User: What is the target, and where does the binder sit on it?

Advisor: It is a SCAN box domain-containing protein from elapid snakes, possibly just one domain. The binder, a nanobody, sits on a mostly helical surface with both hydrophobic and charged side chains.

User: Here are the sequences, numbered sequentially rather than by an antibody scheme.

Target: MKITGEAEEAVQNLEIQERENYGKVKAAILREEALRTEMQRQHFRQFCCQELGDPRRFYGQLHQLCLQWLKPERHTKEQILELLILEQFLVSLPPDLRIWIRAGRPDTCSQAVALVEDFLSSLTDGTESGLGFWNCQHII

Starting nanobody: EVQLVESGGGLVQAGGSLRLSCAASGSTFHEVTDGWYRQAPGKQRVVVASISASGNTFYSNSVKGRFTISRDNAKNTVYLQMNSLKPEDTAVYYCWLAGDDDLFYWGQGTQVTVSS

Co-folded model of the target and the binder:
Amino acid sequence: MKITGEAEEAVQNLEIQERENYGKVKAAILREEALRTEMQRQHFRQFCCQELGDPRRFYGQLHQLCLQWLKPERHTKEQILELLILEQFLVSLPPDLRIWIRAGRPDTCSQAVALVEDFLSSLTDGTESGLGFWNCQHII
Amino acid sequence: EVQLVESGGGLVQAGGSLRLSCAASGSTFHEVTDGWYRQAPGKQRVVVASISASGNTFYSNSVKGRFTISRDNAKNTVYLQMNSLKPEDTAVYYCWLAGDDDLFYWGQGTQVTVSS
Repeated sequence: MKITGEAEEAVQNLEIQERENYGKVKAAILREEALRTEMQRQHFRQFCCQELGDPRRFYGQLHQLCLQWLKPERHTKEQILELLILEQFLVSLPPDLRIWIRAGRPDTCSQAVALVEDFLSSLTDGTESGLGFWNCQHII
Repeated sequence: EVQLVESGGGLVQAGGSLRLSCAASGSTFHEVTDGWYRQAPGKQRVVVASISASGNTFYSNSVKGRFTISRDNAKNTVYLQMNSLKPEDTAVYYCWLAGDDDLFYWGQGTQVTVSS
């Protein structure tokens, strides 16, 4: 009975199936975390003093929203700086471009710049100048 | 709750075609931007295409001329027609939509595999 070869193949197949299942679960968790972080970003960025006559309470609420968004216990100083720069970069862009970049879920400014470059290069087919879509009026 | 359901992925030979669909439910989708991004293992995410609320379309340079995004607002469904597929198009394709104030929803993804 040739158990070793068949048993090894069966174990390998189980490991492959388990890795695929683990990968799907991991991807689902990461997607849900991305959705939650996006909601927390929006909550912080759109928070306004709707009914606050108490500046201390207003500031405390902003502080908590910022902690929920940036999660300083899970990031280095450099990572938080990157997130802040990325946020400022994105809000300065025209809406179609900003949406394009956010849809790509960039983790760094470098990744965001790559998304910008791809967007702009795709526009040259329909215009005399690809740079005409996004001019210096709105940015850096 | 907003739900995005992708379909149409699969295995196809190089040079072939696939059409992806993404149906959205759970919200009124007035003035949204829809799109797709893809990610291959170990690679950065690439935004493939978008279609704005006004119907303007944008494409990654890597797919321009081969892929076409379209939307049926009555069905809350966005499509990606993928022609002249190449092995480098192999990835998980995710649909997404963005409402007012850049609130994003992303789908679970559908696998596209292009064999050489």

Advisor: All the structures and binding effects I describe are computed, not measured, and may be mistaken.

User: How do Tyr59Trp in CDR2 and Asp101Ser in CDR3 affect affinity?

Advisor: Their original backbones hydrogen-bond to target Ser122 and Gln42, respectively, and Asp101 touches target Gln46. No discernible effect is predicted, so the parent sequence stays. Trp59 trades its bond for packing on Ser122, while Ser101 keeps its bond and adds one to Gln46. These changes may offset each other.

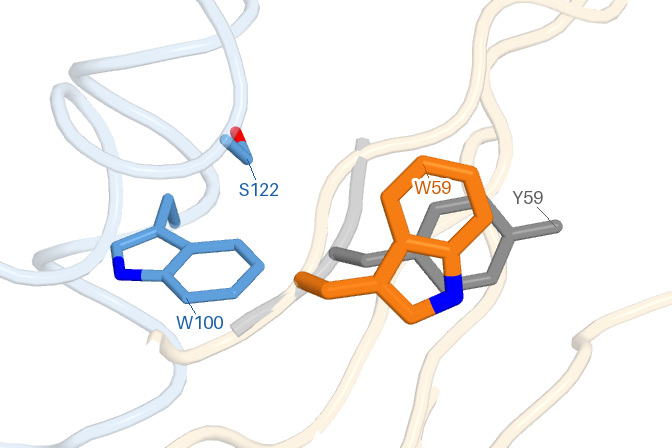
Tyr59Trp near target Trp100 and Ser122, with the old side chain gray, the new one orange and target residues blue. In every panel, a dashed line is a polar contact in that particular model; some don't hold up in repeat predictions, and the text doesn't count them.

User: Is binding stronger or weaker with Val32His in CDR1 and Phe58Gln in CDR2?

Advisor: Val32 has no steady contact, while Phe58 lies against target Asp96, Trp100, Phe119 and Leu123. Predicted binding is about equal, and neither mutation is kept. His32 stays unengaged. Gln58 still touches Trp100 and Phe119 and hydrogen-bonds to target Ser122, perhaps compensating for the lost ring.

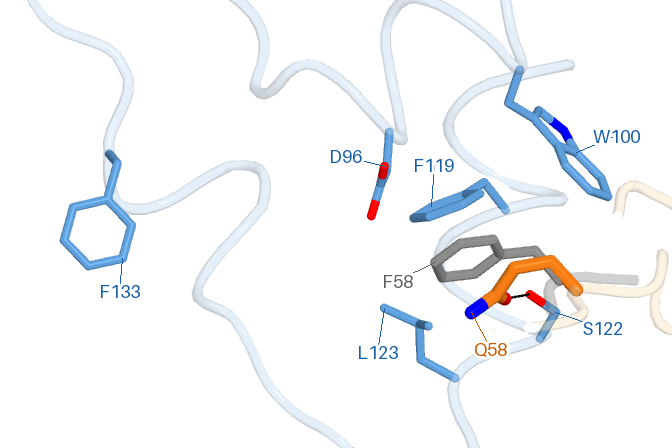
Phe58Gln among target Asp96, Trp100, Phe119, Ser122 and Leu123.

User: Do Ser52Asn in CDR2 and Phe104Val in CDR3 help or harm?

Advisor: Ser52 grazes target Asp96, and Phe104 rests on target Ile99, Arg102 and Ala103. The pair is predicted to help and becomes the parent sequence. Asn52 hydrogen-bonds to Asp96, and Val104 gives up only Ile99. Binder Leu103 gains target Glu38, and binder Asp102 switches a salt bridge from target Arg98 to Arg41. The longer amide may reach better and the smaller valine may let CDR3 resettle, but their contributions cannot be separated.

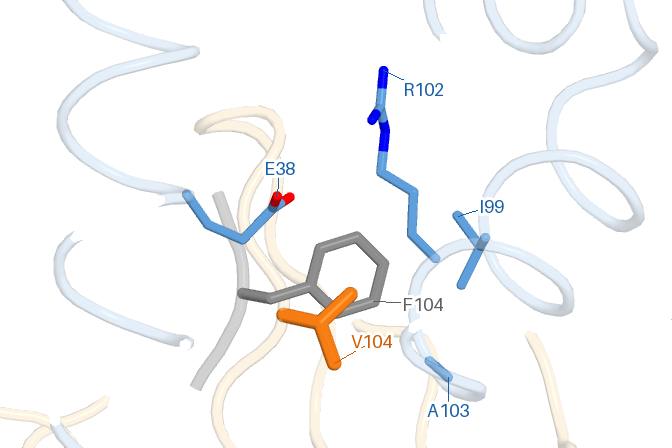
Phe104Val beside target Glu38, Ile99, Arg102 and Ala103.

User: With Thr33Ser in CDR1 and Val104Ala, is binding tightened or loosened?

Advisor: Thr33 touches target Ile99, and Val104 touches target Arg102 and Ala103. Binding is greatly loosened, by the look of the prediction, and both are dropped. No reliable bound arrangement emerges. Trimming both side chains may remove too much nonpolar contact.

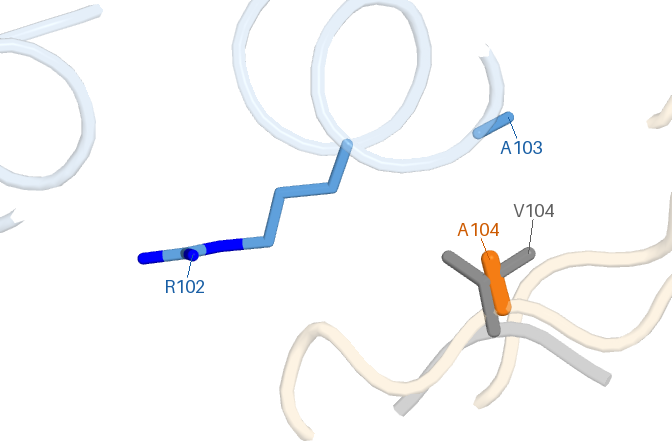
Val104Ala beside target Arg102 and Ala103.

User: Evaluate the effect of Asp101Ile and Leu103Lys, both in CDR3.

Advisor: Asp101's backbone bonds to target Gln42, and Leu103 nestles against target Glu38, Met39 and Gln42. Predicted affinity decreases, so the parent sequence stands. Ile101 meets target Pro95 and Arg98, but Lys103 only brushes target Gln42 and Gln46, and binder Asp102 loses its Arg41 salt bridge. Lysine may be a poor substitute for leucine's greasy surface.

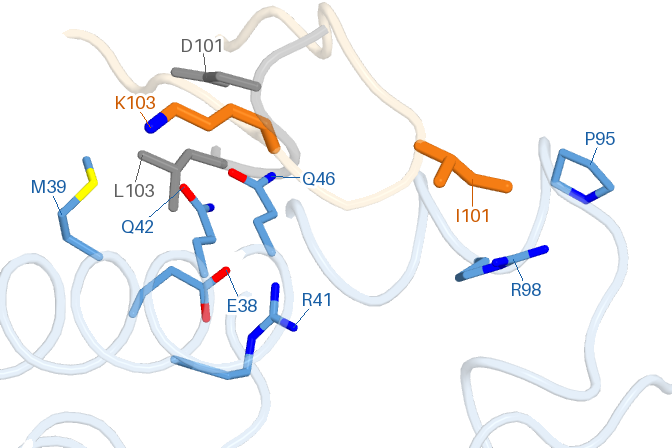
Leu103Lys and Asp101Ile near target Glu38, Met39, Gln42, Gln46, Pro95 and Arg98.

User: Stronger or weaker with Asn56Arg in CDR2 and Asp101Pro?

Advisor: Asn56 has no lasting contact, and Asp101 has its backbone bond to target Gln42. Stronger, the prediction says, and this mutant becomes the parent sequence. Arg56 remains free, while Pro101 sits on target Arg98 and Ile99. Binder Asp100 now bonds to Gln42, and binder Asp102 bonds to target Gln46 and swaps its Arg41 salt bridge back to Arg98. Proline may stiffen the loop in a useful shape, though Arg56 could also contribute.

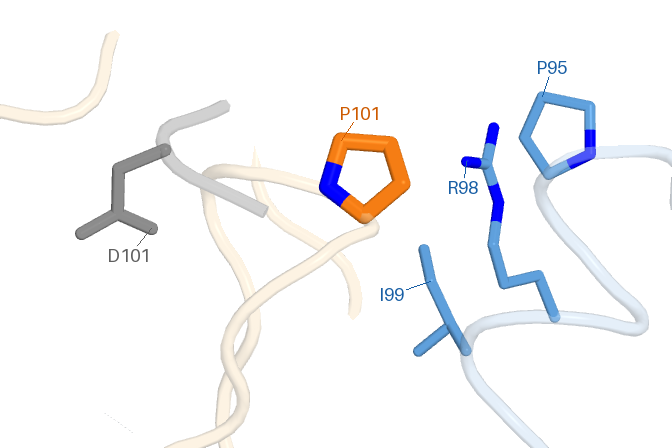
Asp101Pro near target Pro95, Arg98 and Ile99, with the old binder laid onto the new pose.

User: Tell me plainly whether Phe58Gln with Leu103Phe helps or harms.

Advisor: Phe58 covers the target patch around Trp100 and Phe119, and Leu103 meets target Glu38, Met39 and Gln42. The pair is predicted to harm and is discarded. Gln58 again bonds to target Ser122. Phe103 keeps leucine's partners, but binder Asp100 and Asp102 lose their bonds to target Gln42 and Gln46. The bulkier ring may displace the loop.

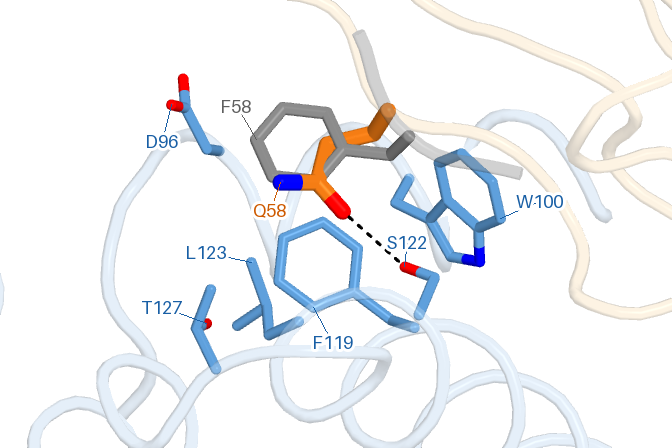
Phe58Gln near target Trp100, Phe119, Ser122 and Leu123.

User: Does Phe58Gln with Asp100Ser, in CDR3, tighten or loosen binding?

Advisor: Phe58 lies on that same patch, and Asp100 hydrogen-bonds to target Gln42. Modelled binding loosens, so the parent sequence is unchanged. Gln58 bonds to target Ser122 and the Phe119 backbone, while Ser100 merely skims target Ile99. Serine may be too short to reach Gln42.

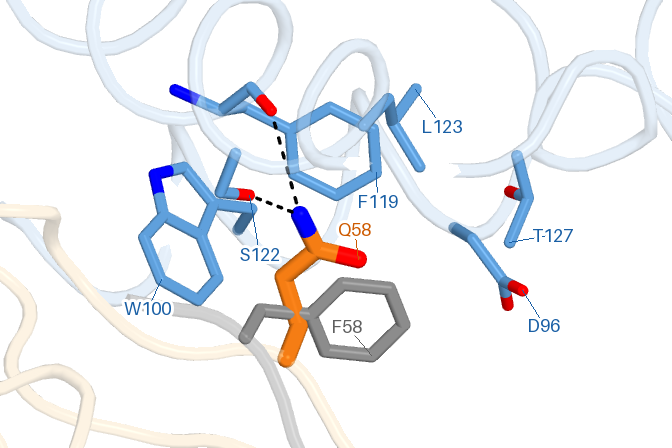
Phe58Gln with target Asp96, Trp100, Phe119 and Ser122.

User: What do Phe29Val in CDR1 and Phe58Gln do to affinity?

Advisor: Phe29 has no steady partner, whereas Phe58 has its usual patch around target Trp100. No clear change is predicted, and neither is adopted. Val29 is also unengaged, and Gln58 bonds to target Phe119 and Ser122, again seemingly an even trade for packing.

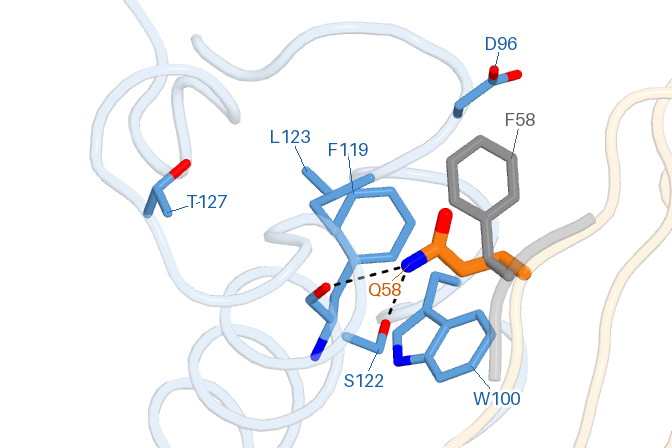
Phe58Gln beside target Trp100, Phe119 and Ser122.

User: And Glu31Asp in CDR1 with Phe58Gln: stronger or weaker?

Advisor: Glu31 makes no stable contact, and Phe58 sits as before. Neither; computed binding is about equal, and the parent sequence remains. Asp31 finds no partner, and Gln58 repeats its bonds. Glutamine's apparent tolerance here casts suspicion on Leu103Phe and Asp100Ser in the earlier losses, though neither appears alone.

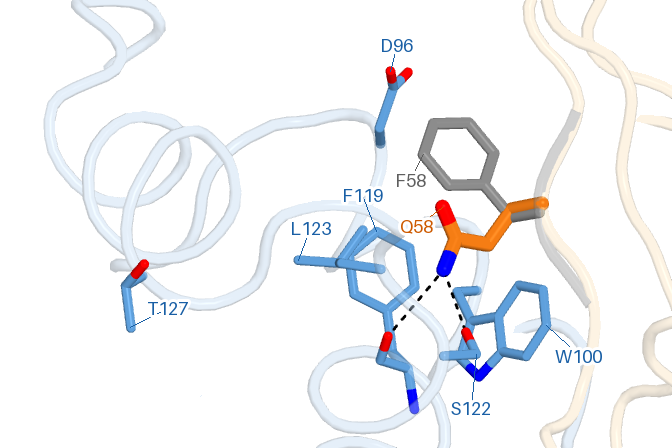
Phe58Gln amid target Asp96, Trp100, Phe119, Ser122 and Leu123.

User: Do Ser50Gly in CDR2 and Asp100Leu help or harm?

Advisor: Ser50 rests against target Trp100, and Asp100 bonds to target Gln42. They are predicted to harm severely and are rejected. The model finds no dependable pose. Glycine removes a side chain and leucine cannot replace aspartate's hydrogen bond, so either could be responsible.

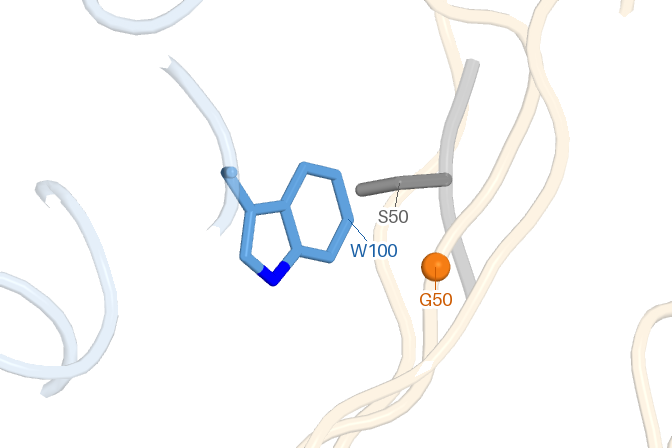
Ser50Gly beside target Trp100.

User: Tightened or loosened with Thr33Tyr and Ser50Leu?

Advisor: Thr33 contacts target Ile99, and Ser50 contacts target Trp100. Sharply loosened, as modelled, so neither carries forward. Tyr33 adds target Asp96 and Leu50 adds Ile99, yet CDR3 loses its bonds to target Gln42 and Gln46. The extra bulk may disturb how the nanobody sits.

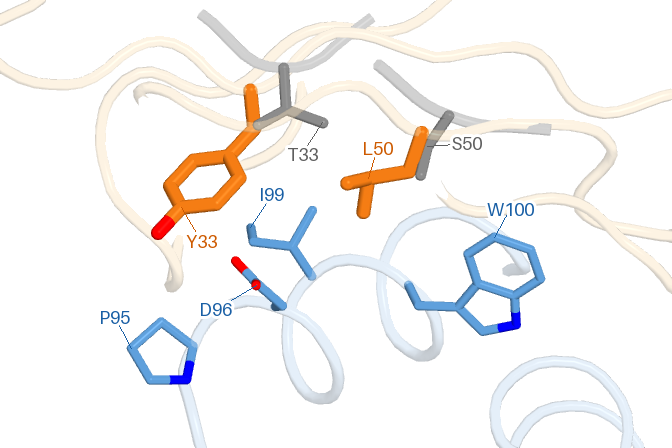
Ser50Leu and Thr33Tyr near target Pro95, Asp96, Ile99 and Trp100.

User: How do Val104Ile and Tyr105Pro, in CDR3, affect affinity?

Advisor: Val104 leans on target Arg102 and Ala103, while Tyr105 just brushes target Leu35 and Met39. Predicted affinity falls steeply, and the parent sequence stays. Ile104 and Pro105 only graze target Leu35 and Arg31, respectively, and other CDR3 contacts disappear. Since even phenylalanine fits at 104, a proline-distorted backbone seems likelier than simple crowding.

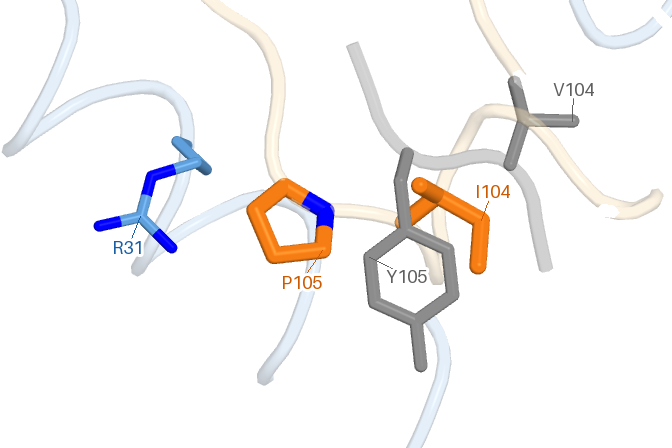
Val104Ile and Tyr105Pro near target Arg31, with the old binder laid onto the new pose.

User: Pick the word for Tyr59Leu with Tyr105Phe: stronger or weaker?

Advisor: Tyr59's backbone bonds to target Ser122, and Tyr105 lightly touches target Leu35 and Met39. Weaker is the prediction, so both are set aside. Both replacements make only glancing contact, and the Ser122 bond goes, as does binder Asp102's bond to target Gln46. Trp59 also loses the Ser122 bond without an evident penalty, so that alone is an unconvincing explanation.

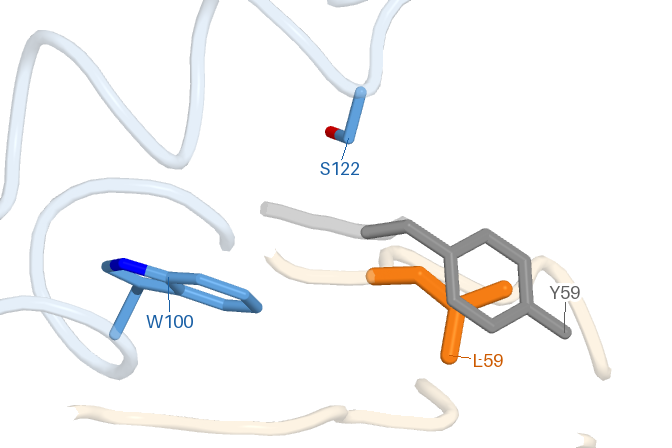
Tyr59Leu near target Trp100 and Ser122.

User: Does Glu31Asp with Gly99Glu, in CDR3, help or harm?

Advisor: Neither original residue steadily touches the target. The pair is expected to harm and is not kept. The replacements make no steady contact either, though binder Asp102 loses target Gln46. Contacts explain little here; the loop may need glycine's flexibility.

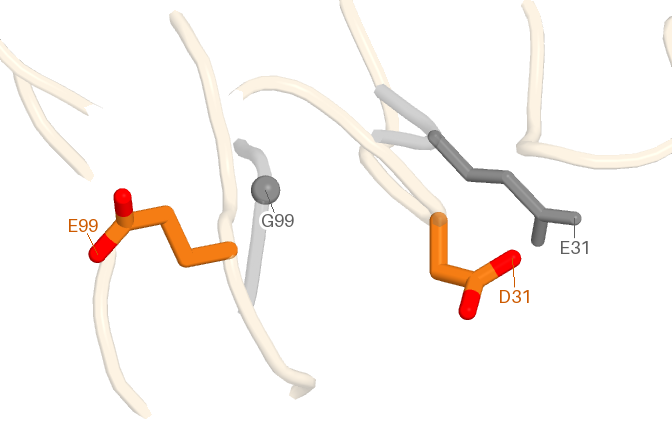
Glu31Asp and Gly99Glu, with no target residue close enough to draw.

User: With Thr33Ala and Asp102Leu, in CDR3, is binding tightened or loosened?

Advisor: Thr33 touches target Ile99. Asp102 forms salt bridges with target Arg98 and Arg102 and bonds to target Gln46 and Arg41. Predicted binding is greatly loosened, and the parent sequence stands. Ala33 loses contact, while Leu102 lies against target Arg41, Val91 and Arg102. Its packing probably cannot replace charge pairing among these arginines, though the loss at 33 may matter too.

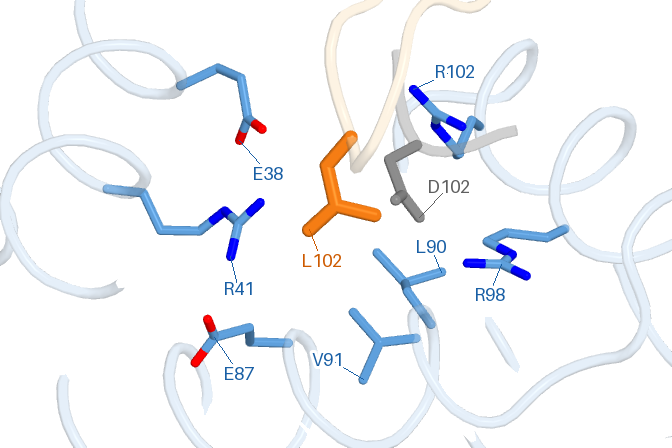
Asp102Leu near target Glu38, Arg41, Val91, Arg98 and Arg102.

User: Which design is best overall?

Advisor: The one carrying Ser52Asn, Asn56Arg, Asp101Pro and Phe104Val, predicted to bind far better than the start, with a confidently modelled interface.

Final nanobody: EVQLVESGGGLVQAGGSLRLSCAASGSTFHEVTDGWYRQAPGKQRVVVASINASGRTFYSNSVKGRFTISRDNAKNTVYLQMNSLKPEDTAVYYCWLAGDPDLVYWGQGTQVTVSS

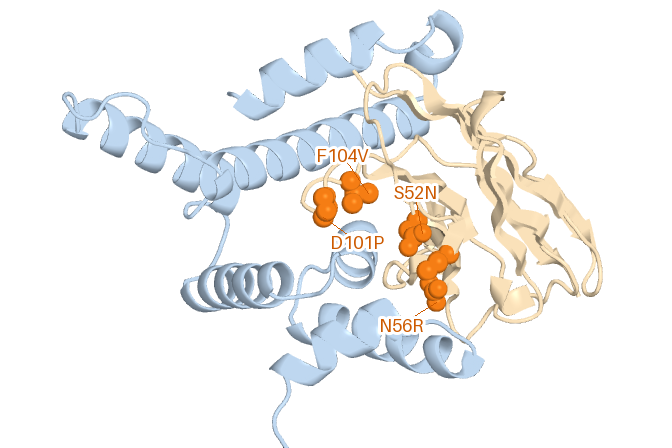
The final complex, with the target pale blue, the binder pale orange and side chains that differ from the start as orange spheres.

User: What does this target want from a binder?

Advisor: The predictions favor a close fit over target Ile99, Trp100 and Ala103, made by binder Thr33, Val47, Ser50, Trp96 and Val104. Nearby, binder Asn52 offers an amide to target Asp96, and position 58 accepts phenylalanine or glutamine. Unmutated framework residues add support, including Tyr37, Arg45 and Trp106 around target Arg105.

In CDR3, they favor glycine at 99, a hydrogen-bonding aspartate at 100, proline at 101, an acid at 102 facing the target's arginines, and moderately sized hydrophobic side chains at 103 and 104.

They disfavor shrinking or enlarging binder positions 33 and 50, removing either of those aspartates, lysine or phenylalanine at 103, and proline at 105. Because the mutations come in pairs, each single-position preference remains an inference.